# Tuning a minibinder against a bacterial regulatory protein

The target is a bacterial regulatory protein.

Target sequence: MAAVTTEVLNIGFGNVVLRPRIVAILSARSSKDSKAVFSEPMKRLRDDAREAGRLVDATCGRRTQTLIVTDSGHVILSAIQSSTLAQRLGGSDEIRERT

Starting binder: SEPRREALKAVKYFLEDLLKEVRKGTVEPEDFVFFVVARPPDFQRDMENVPDEFKKLFEEGEKEEAEKLLEEQIEKVEEALASN

A model of the two together, with the target as the first chain:
């Protein structure tokens, strides 16, 4: 019996998001400020979600690295770098392994 | 659905703002990774290929080509909005 790959993305600290619910994974931090200050586009996206009551903080107090936008209109903050999350999404590779 | 449409709009606005920052030279290749909006069956492939290609082009100094990739992502979001 073939195992079905779970459709979740690990976003840190035991939190997961269902992959089909993900609309985008975004990161655009300014490299000119080593304090990891959000870029202006990132700040705007986060602040709009907060004002709308749809911001979810999954960083557990760590510095935000990535914003995940879901099809419910929520923005989820993760302390996992976006490149790592992208690799995790690509790492589901069951299609690649079958070819 | 209306929440998904609003989410797509928010992503589009983010990408457009990011494109402005790229054109102004206020971001660097290490500053961002972005993904095609998760909608079609090929979403997984695009998420693997586009961020790596964008980062490589940026690191190689190919800003105009990196901008074109970002413009392509904006077009994909627009297509997703139009196909609601």
């Amino acid at each position: 019996m073939a195992a079905v790959t779970t459709e979740v993305l690990n976003i840190g600290f035991g939190n997961v998001v269902l992959r089909p619910r993900i609309v985008a994974i975004l990161s655009a931090r300014s490299s000119k400020d080593s304090k990891a200050v959000f870029s202006e586009p990132m700040k705007r996206l986060r602040d709009d979600a907060r004002e709308a009551g749809r911001l979810v903080d999954a960083t557990c107090g760590r510095r935000t690295q990535t914003l995940i936008v879901t099809d419910s209109g929520h923005v989820i903050l993760s302390a996992i770098q976006s490149s790592t999350l992208a690799q995790r999404l690509g790492g589901s590779d069951e299609i690649r392994e079958r070819t | 659905s209306e929440p998904r449409r609003e989410a797509l709009k928010a992503v589009k606005y983010f990408l457009e703002d990011l494109l402005k920052e790229v054109r102004k030279g206020t971001v660097e290749p290490e500053d961002f990774v972005f993904f095609v909006v998760a909608r079609p069956p090929d979403f997984q492939r695009d998420m693997e290929n586009v961020p790596d290609e964008f980062k490589k082009l940026f690191e190689e100094g190919e800003k105009e080509e990196a901008e074109k990739l970002l413009e392509e992502q904006i077009e994909k979001v627009e297509e997703a909005l139009a196909s609601n």

Every structure and binding effect described here is a computer prediction rather than a laboratory measurement.

## The first helix and the binder's N-terminus

What does D17->S do in the binder's first helix?

Result: The mutant underperforms the starting design in silico by a wide margin. D17 rests against target P41 and forms a salt bridge with target R44. Serine still reaches P41, but the bridge disappears and the pose shifts, suggesting that the charge pair helps position the helix.

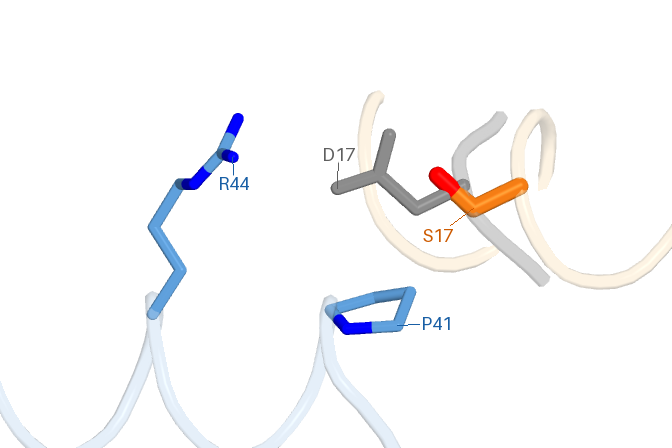
D17->S beside target P41 and R44, with the old side chain gray, the new one orange and target residues blue. Dashes in these pictures mark polar contacts in a single prediction; the text goes by what most predictions agree on, which may be fewer bonds.

How does the helix respond to P3->L together with D17->E?

Result: The modelled interaction gets weaker. L3 keeps proline's contact with target S72 and adds target R54. E17 stays against target P41 but, despite its negative charge, misses R44, and the binder settles differently. Either mutation could be responsible.

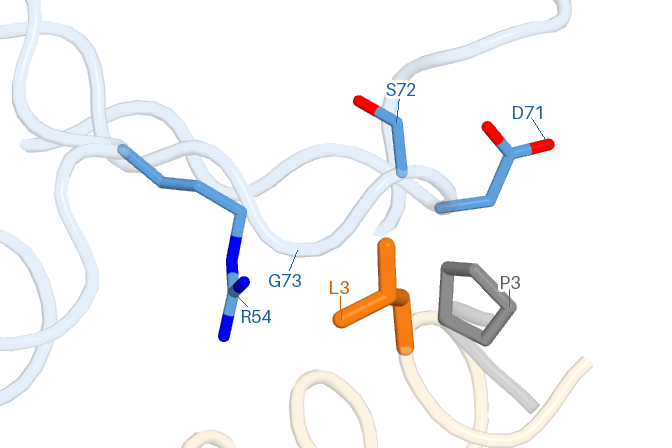
P3->L near target R54, D71, S72 and G73.

What happens with R4->P, near the start of the helix?

Result: Predicted binding falls sharply. R4 lies against target D71, and their backbones share a hydrogen bond, whereas P4 only grazes that residue. Proline has no amide hydrogen to donate and restricts the backbone, either of which could spoil this attachment.

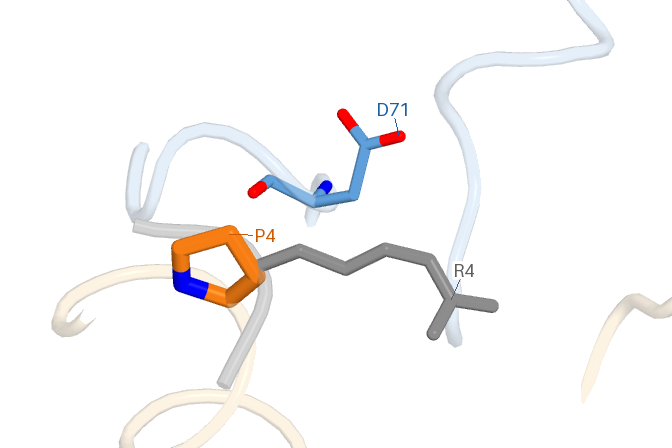
R4->P next to target D71.

How does D17->E fare alone?

Result: It underperforms the incumbent, still the starting design, in silico. The contact with target P41 survives and the salt bridge to target R44 does not. Glutamate is one methylene longer than aspartate, so the likely lesson is that reach matters as well as charge.

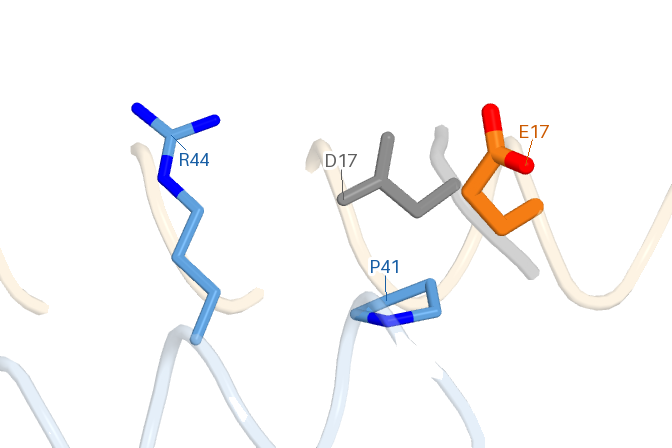
D17->E with target P41 and R44.

What follows from A7->H, further along the helix?

Result: The modelled interaction becomes much weaker. A7 sits lightly against target V23, V69, T70 and G73, and with histidine there the binder has no reliable placement. A residue that makes little contact may still matter by being small enough to let the helix approach.

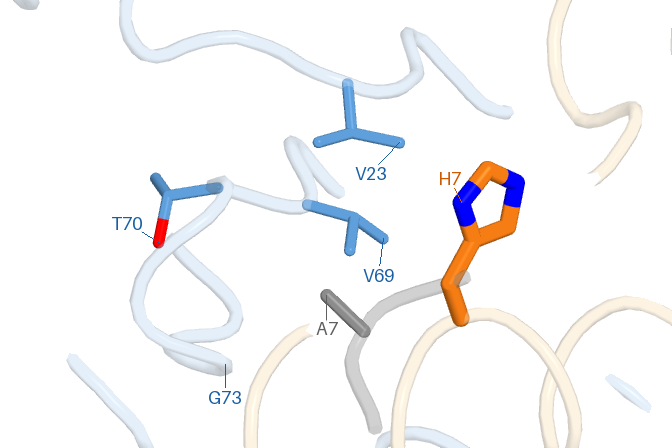
A7->H among target V23, V69, T70 and G73.

What is the effect of S1->E at the binder's tip?

Result: In silico, the mutant underperforms. Serine brushes target D71, while glutamate makes no lasting contact. Repulsion between the acidic side chains is plausible, but so faint a contact explains little.

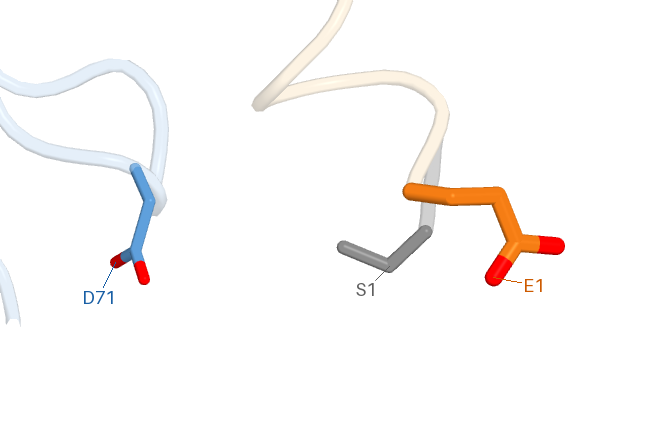
S1->E near target D71.

## The helix face and the binder's loops

What comes of pairing F14->H in the helix with E28->R in the following loop?

Result: This mutant underperforms heavily in silico. F14 nestles among target L26, P41, M42 and L45, and E28 leans on target S31. After the change, no trustworthy pose emerges. A polar histidine probably suits that hydrophobic patch poorly, though the loop's charge reversal may contribute.

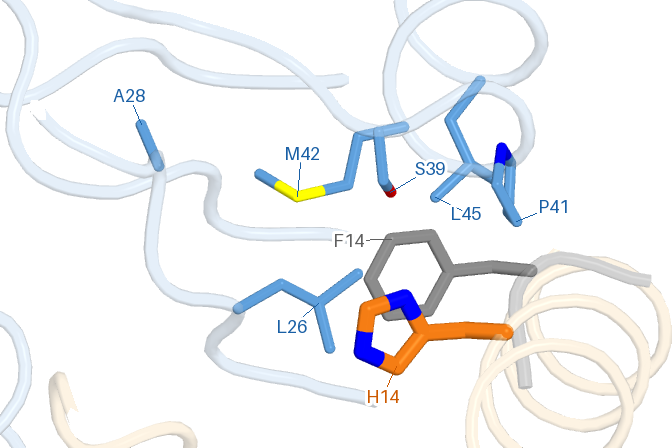
F14->H amid target L26, A28, S39, P41, M42 and L45.

Where does D17->A with E28->Q leave the design?

Result: Its modelled interaction is far weaker. A17 touches target P41 but cannot form a salt bridge with R44, and Q28 lets go of target S31. A new backbone hydrogen bond from binder V36 to target A24 does not compensate. The loss fits the other position 17 mutants, although Q28's share is unknown.

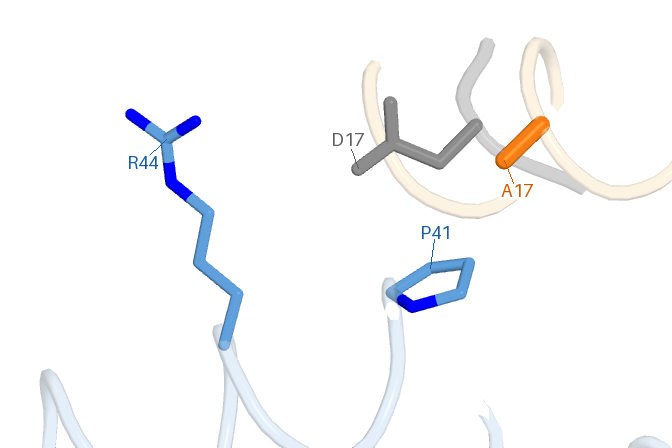
D17->A facing target P41 and R44.

## The strand and neighbouring segments

How do A7->I in the helix and F35->I in the binder's strand behave together?

Result: They underperform the incumbent badly in silico. The complex becomes too uncertain to assign contacts. Isoleucine may crowd the space alanine occupied near target V23 and V69, or fail to replace the ring of F35 against target I25 and A86. This mutant cannot separate those explanations.

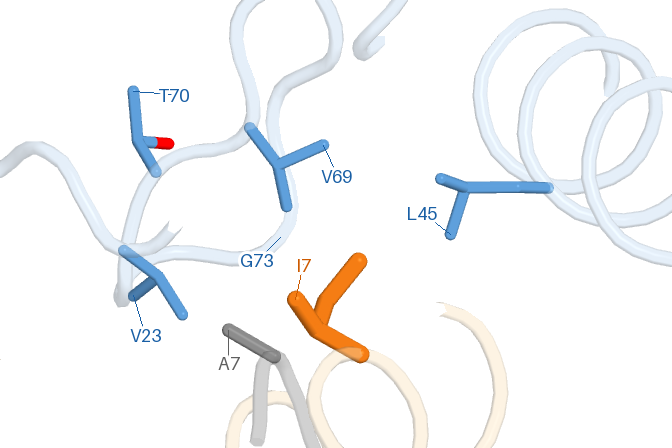
A7->I near target V23, L45, V69, T70 and G73.

What about Q44->E and E48->I, in the loop after the strand?

Result: The modelled interaction weakens. Q44 skims target L89 and G90, E44 has no consistent partner, and position 48 has none before or after. Binder E28 also leaves target S31. These small differences do not clearly account for the outcome.

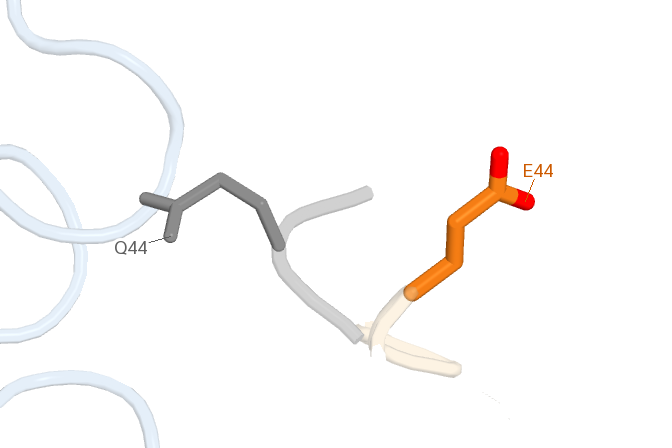
Q44->E, with the old binder laid onto the new pose and no target residue close enough to draw.

What does F35->Q do by itself?

Result: The mutant underperforms in silico. Glutamine retains the contact with target A86 but gives up I25, and binder L8 comes away from target V23. A flexible, polar side chain seems to cover this nonpolar spot less well than an aromatic ring.

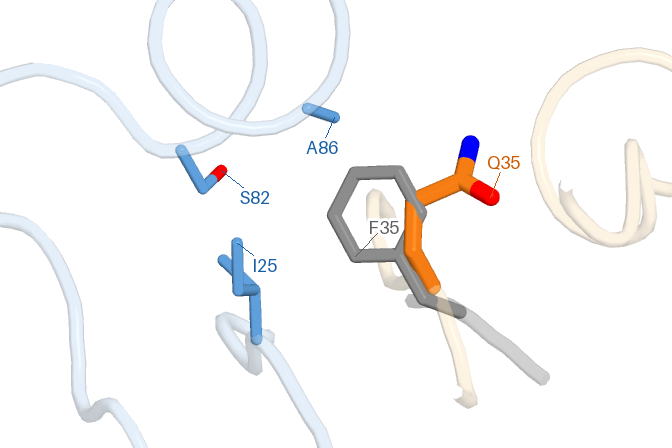
F35->Q beside target I25, S82 and A86.

How does the strand take F34->Y with F35->R?

Result: Here the modelled interaction gets drastically weaker. In the incumbent, F34 only just meets target I25, while F35 lies against I25 and A86. The mutant has no dependable docked arrangement. Placing a charge on that nonpolar surface could be costly, but tyrosine's added hydroxyl at 34 may also interfere.

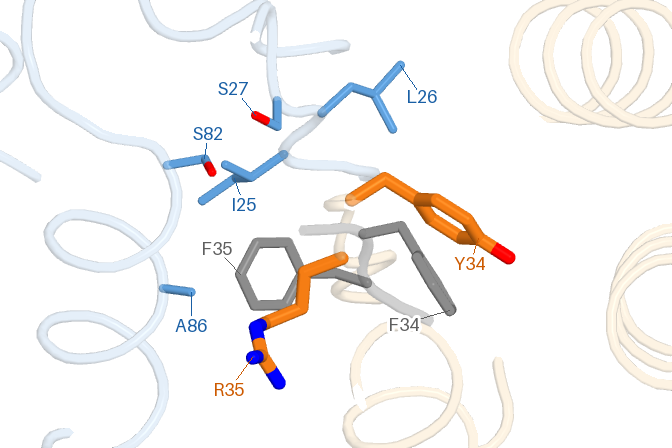
F34->Y and F35->R near target I25, L26, S27, S82 and A86.

## Where helix and strand meet the target

What happens when the helix carries F14->L?

Result: In silico it underperforms by a large amount. Leucine still meets target L26, P41 and M42 but falls short of L45. Binder E21 also loses target P41, and binder E28 and D31 no longer pack against target S31. Hydrophobicity alone appears insufficient, and the patch probably needs phenylalanine's size and shape.

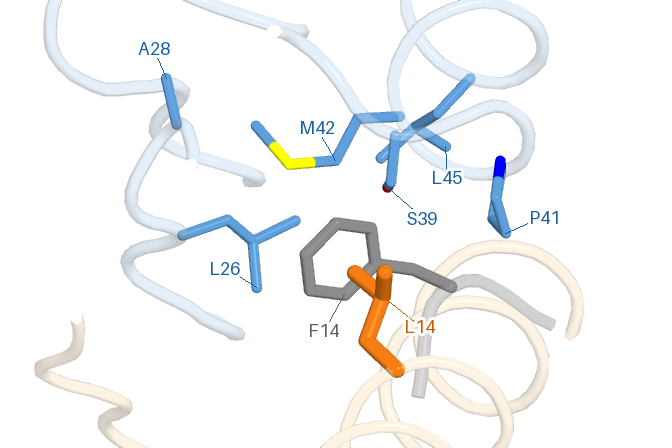
F14->L amid target L26, A28, S39, P41, M42 and L45.

What is the effect of F34->V combined with F35->Y?

Result: The mutant outperforms the incumbent in silico and replaces it, so both mutations carry forward. V34 packs against target L26, where F34 merely grazed I25. Y35 trades packing on target I25 for a backbone hydrogen bond with it. Nearby, binder G25 and T26 gain hydrogen bonds to target S31 and binder D31 moves against target K35, while binder L8 leaves target V23.

Valine favors strand conformations and tyrosine preserves an aromatic ring, so together they may seat the strand better. Neither can be credited alone.

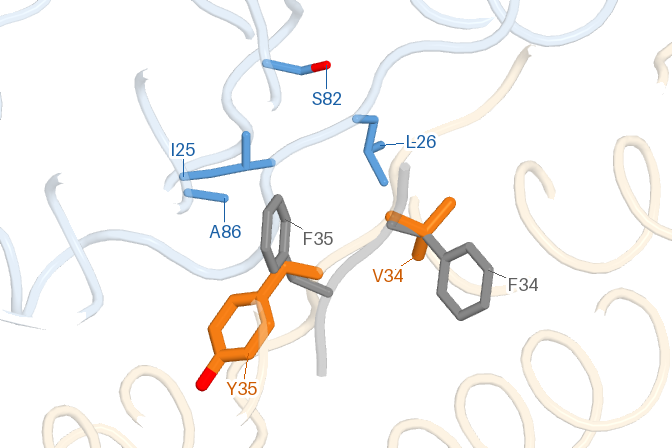
F34->V and F35->Y with target I25, L26, S82 and A86.

On this new incumbent, what do F14->L and the loop mutation P51->A bring?

Result: The modelled interaction is much weaker, and both are dropped. L14 again misses target L45, and A51 loses proline's faint touch on target G90. The pose moves, breaking the backbone bond between binder R4 and target D71 and pulling binder V11 off target A24 and V69. The earlier single mutant makes L14 the likelier cause.

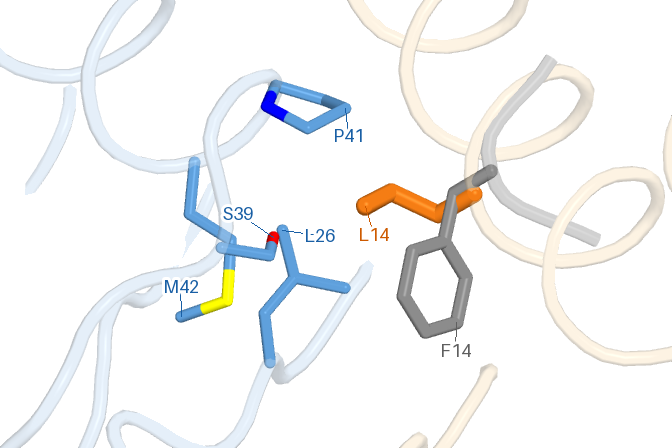
F14->L near target L26, S39, P41 and M42, with the old binder laid onto the new pose.

What does V37->N do further along the strand?

Result: The modelled interaction gets stronger, and this mutant becomes the incumbent. Valine and asparagine both make a backbone hydrogen bond with target V23, so the contacts do not explain the gain.

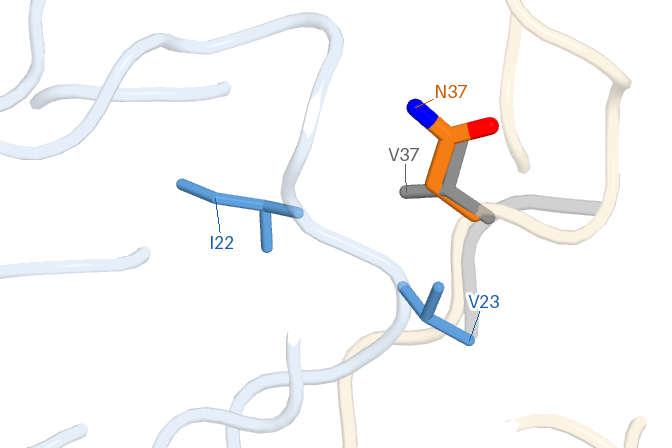
V37->N beside target I22 and V23.

## What this target wants from a binder

The best design carries F34->V, F35->Y and V37->N. It far outperforms the starting design in silico, and its interface is predicted with confidence.

Final binder: SEPRREALKAVKYFLEDLLKEVRKGTVEPEDFVVYVNARPPDFQRDMENVPDEFKKLFEEGEKEEAEKLLEEQIEKVEEALASN

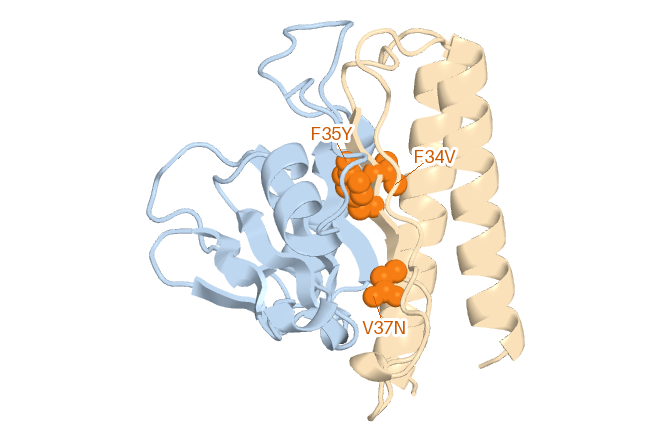
The final complex, with the target pale blue, the binder pale orange and side chains that differ from the start as orange spheres.

The predictions favor a binder that combines a close-fitting helix with a strand paired to the target's own. On the helix, they favor phenylalanine at 14 against target L26, P41, M42 and L45, and aspartate at 17 for the salt bridge to target R44. A small residue at 7 and a preserved backbone bond from R4 to target D71 also appear important. Binder V11 packs on target A24 and V69, though it is never varied.

On the strand, the backbones of binder V33, Y35 and N37 bond to target S27, I25 and V23, respectively. The favored side chains are valine at 34 against target L26 together with aromatic tyrosine at 35 against target A86, plus asparagine at 37. In the final model, the acidic binder residues E30 and D31 also pair with target K35, and D31 with target R29, though neither is tested by mutation.

The predictions argue against glutamate at 1, proline at 4, bulk at 7, a smaller side chain at 14, glutamine at 35, and even the conservative swap to glutamate at 17.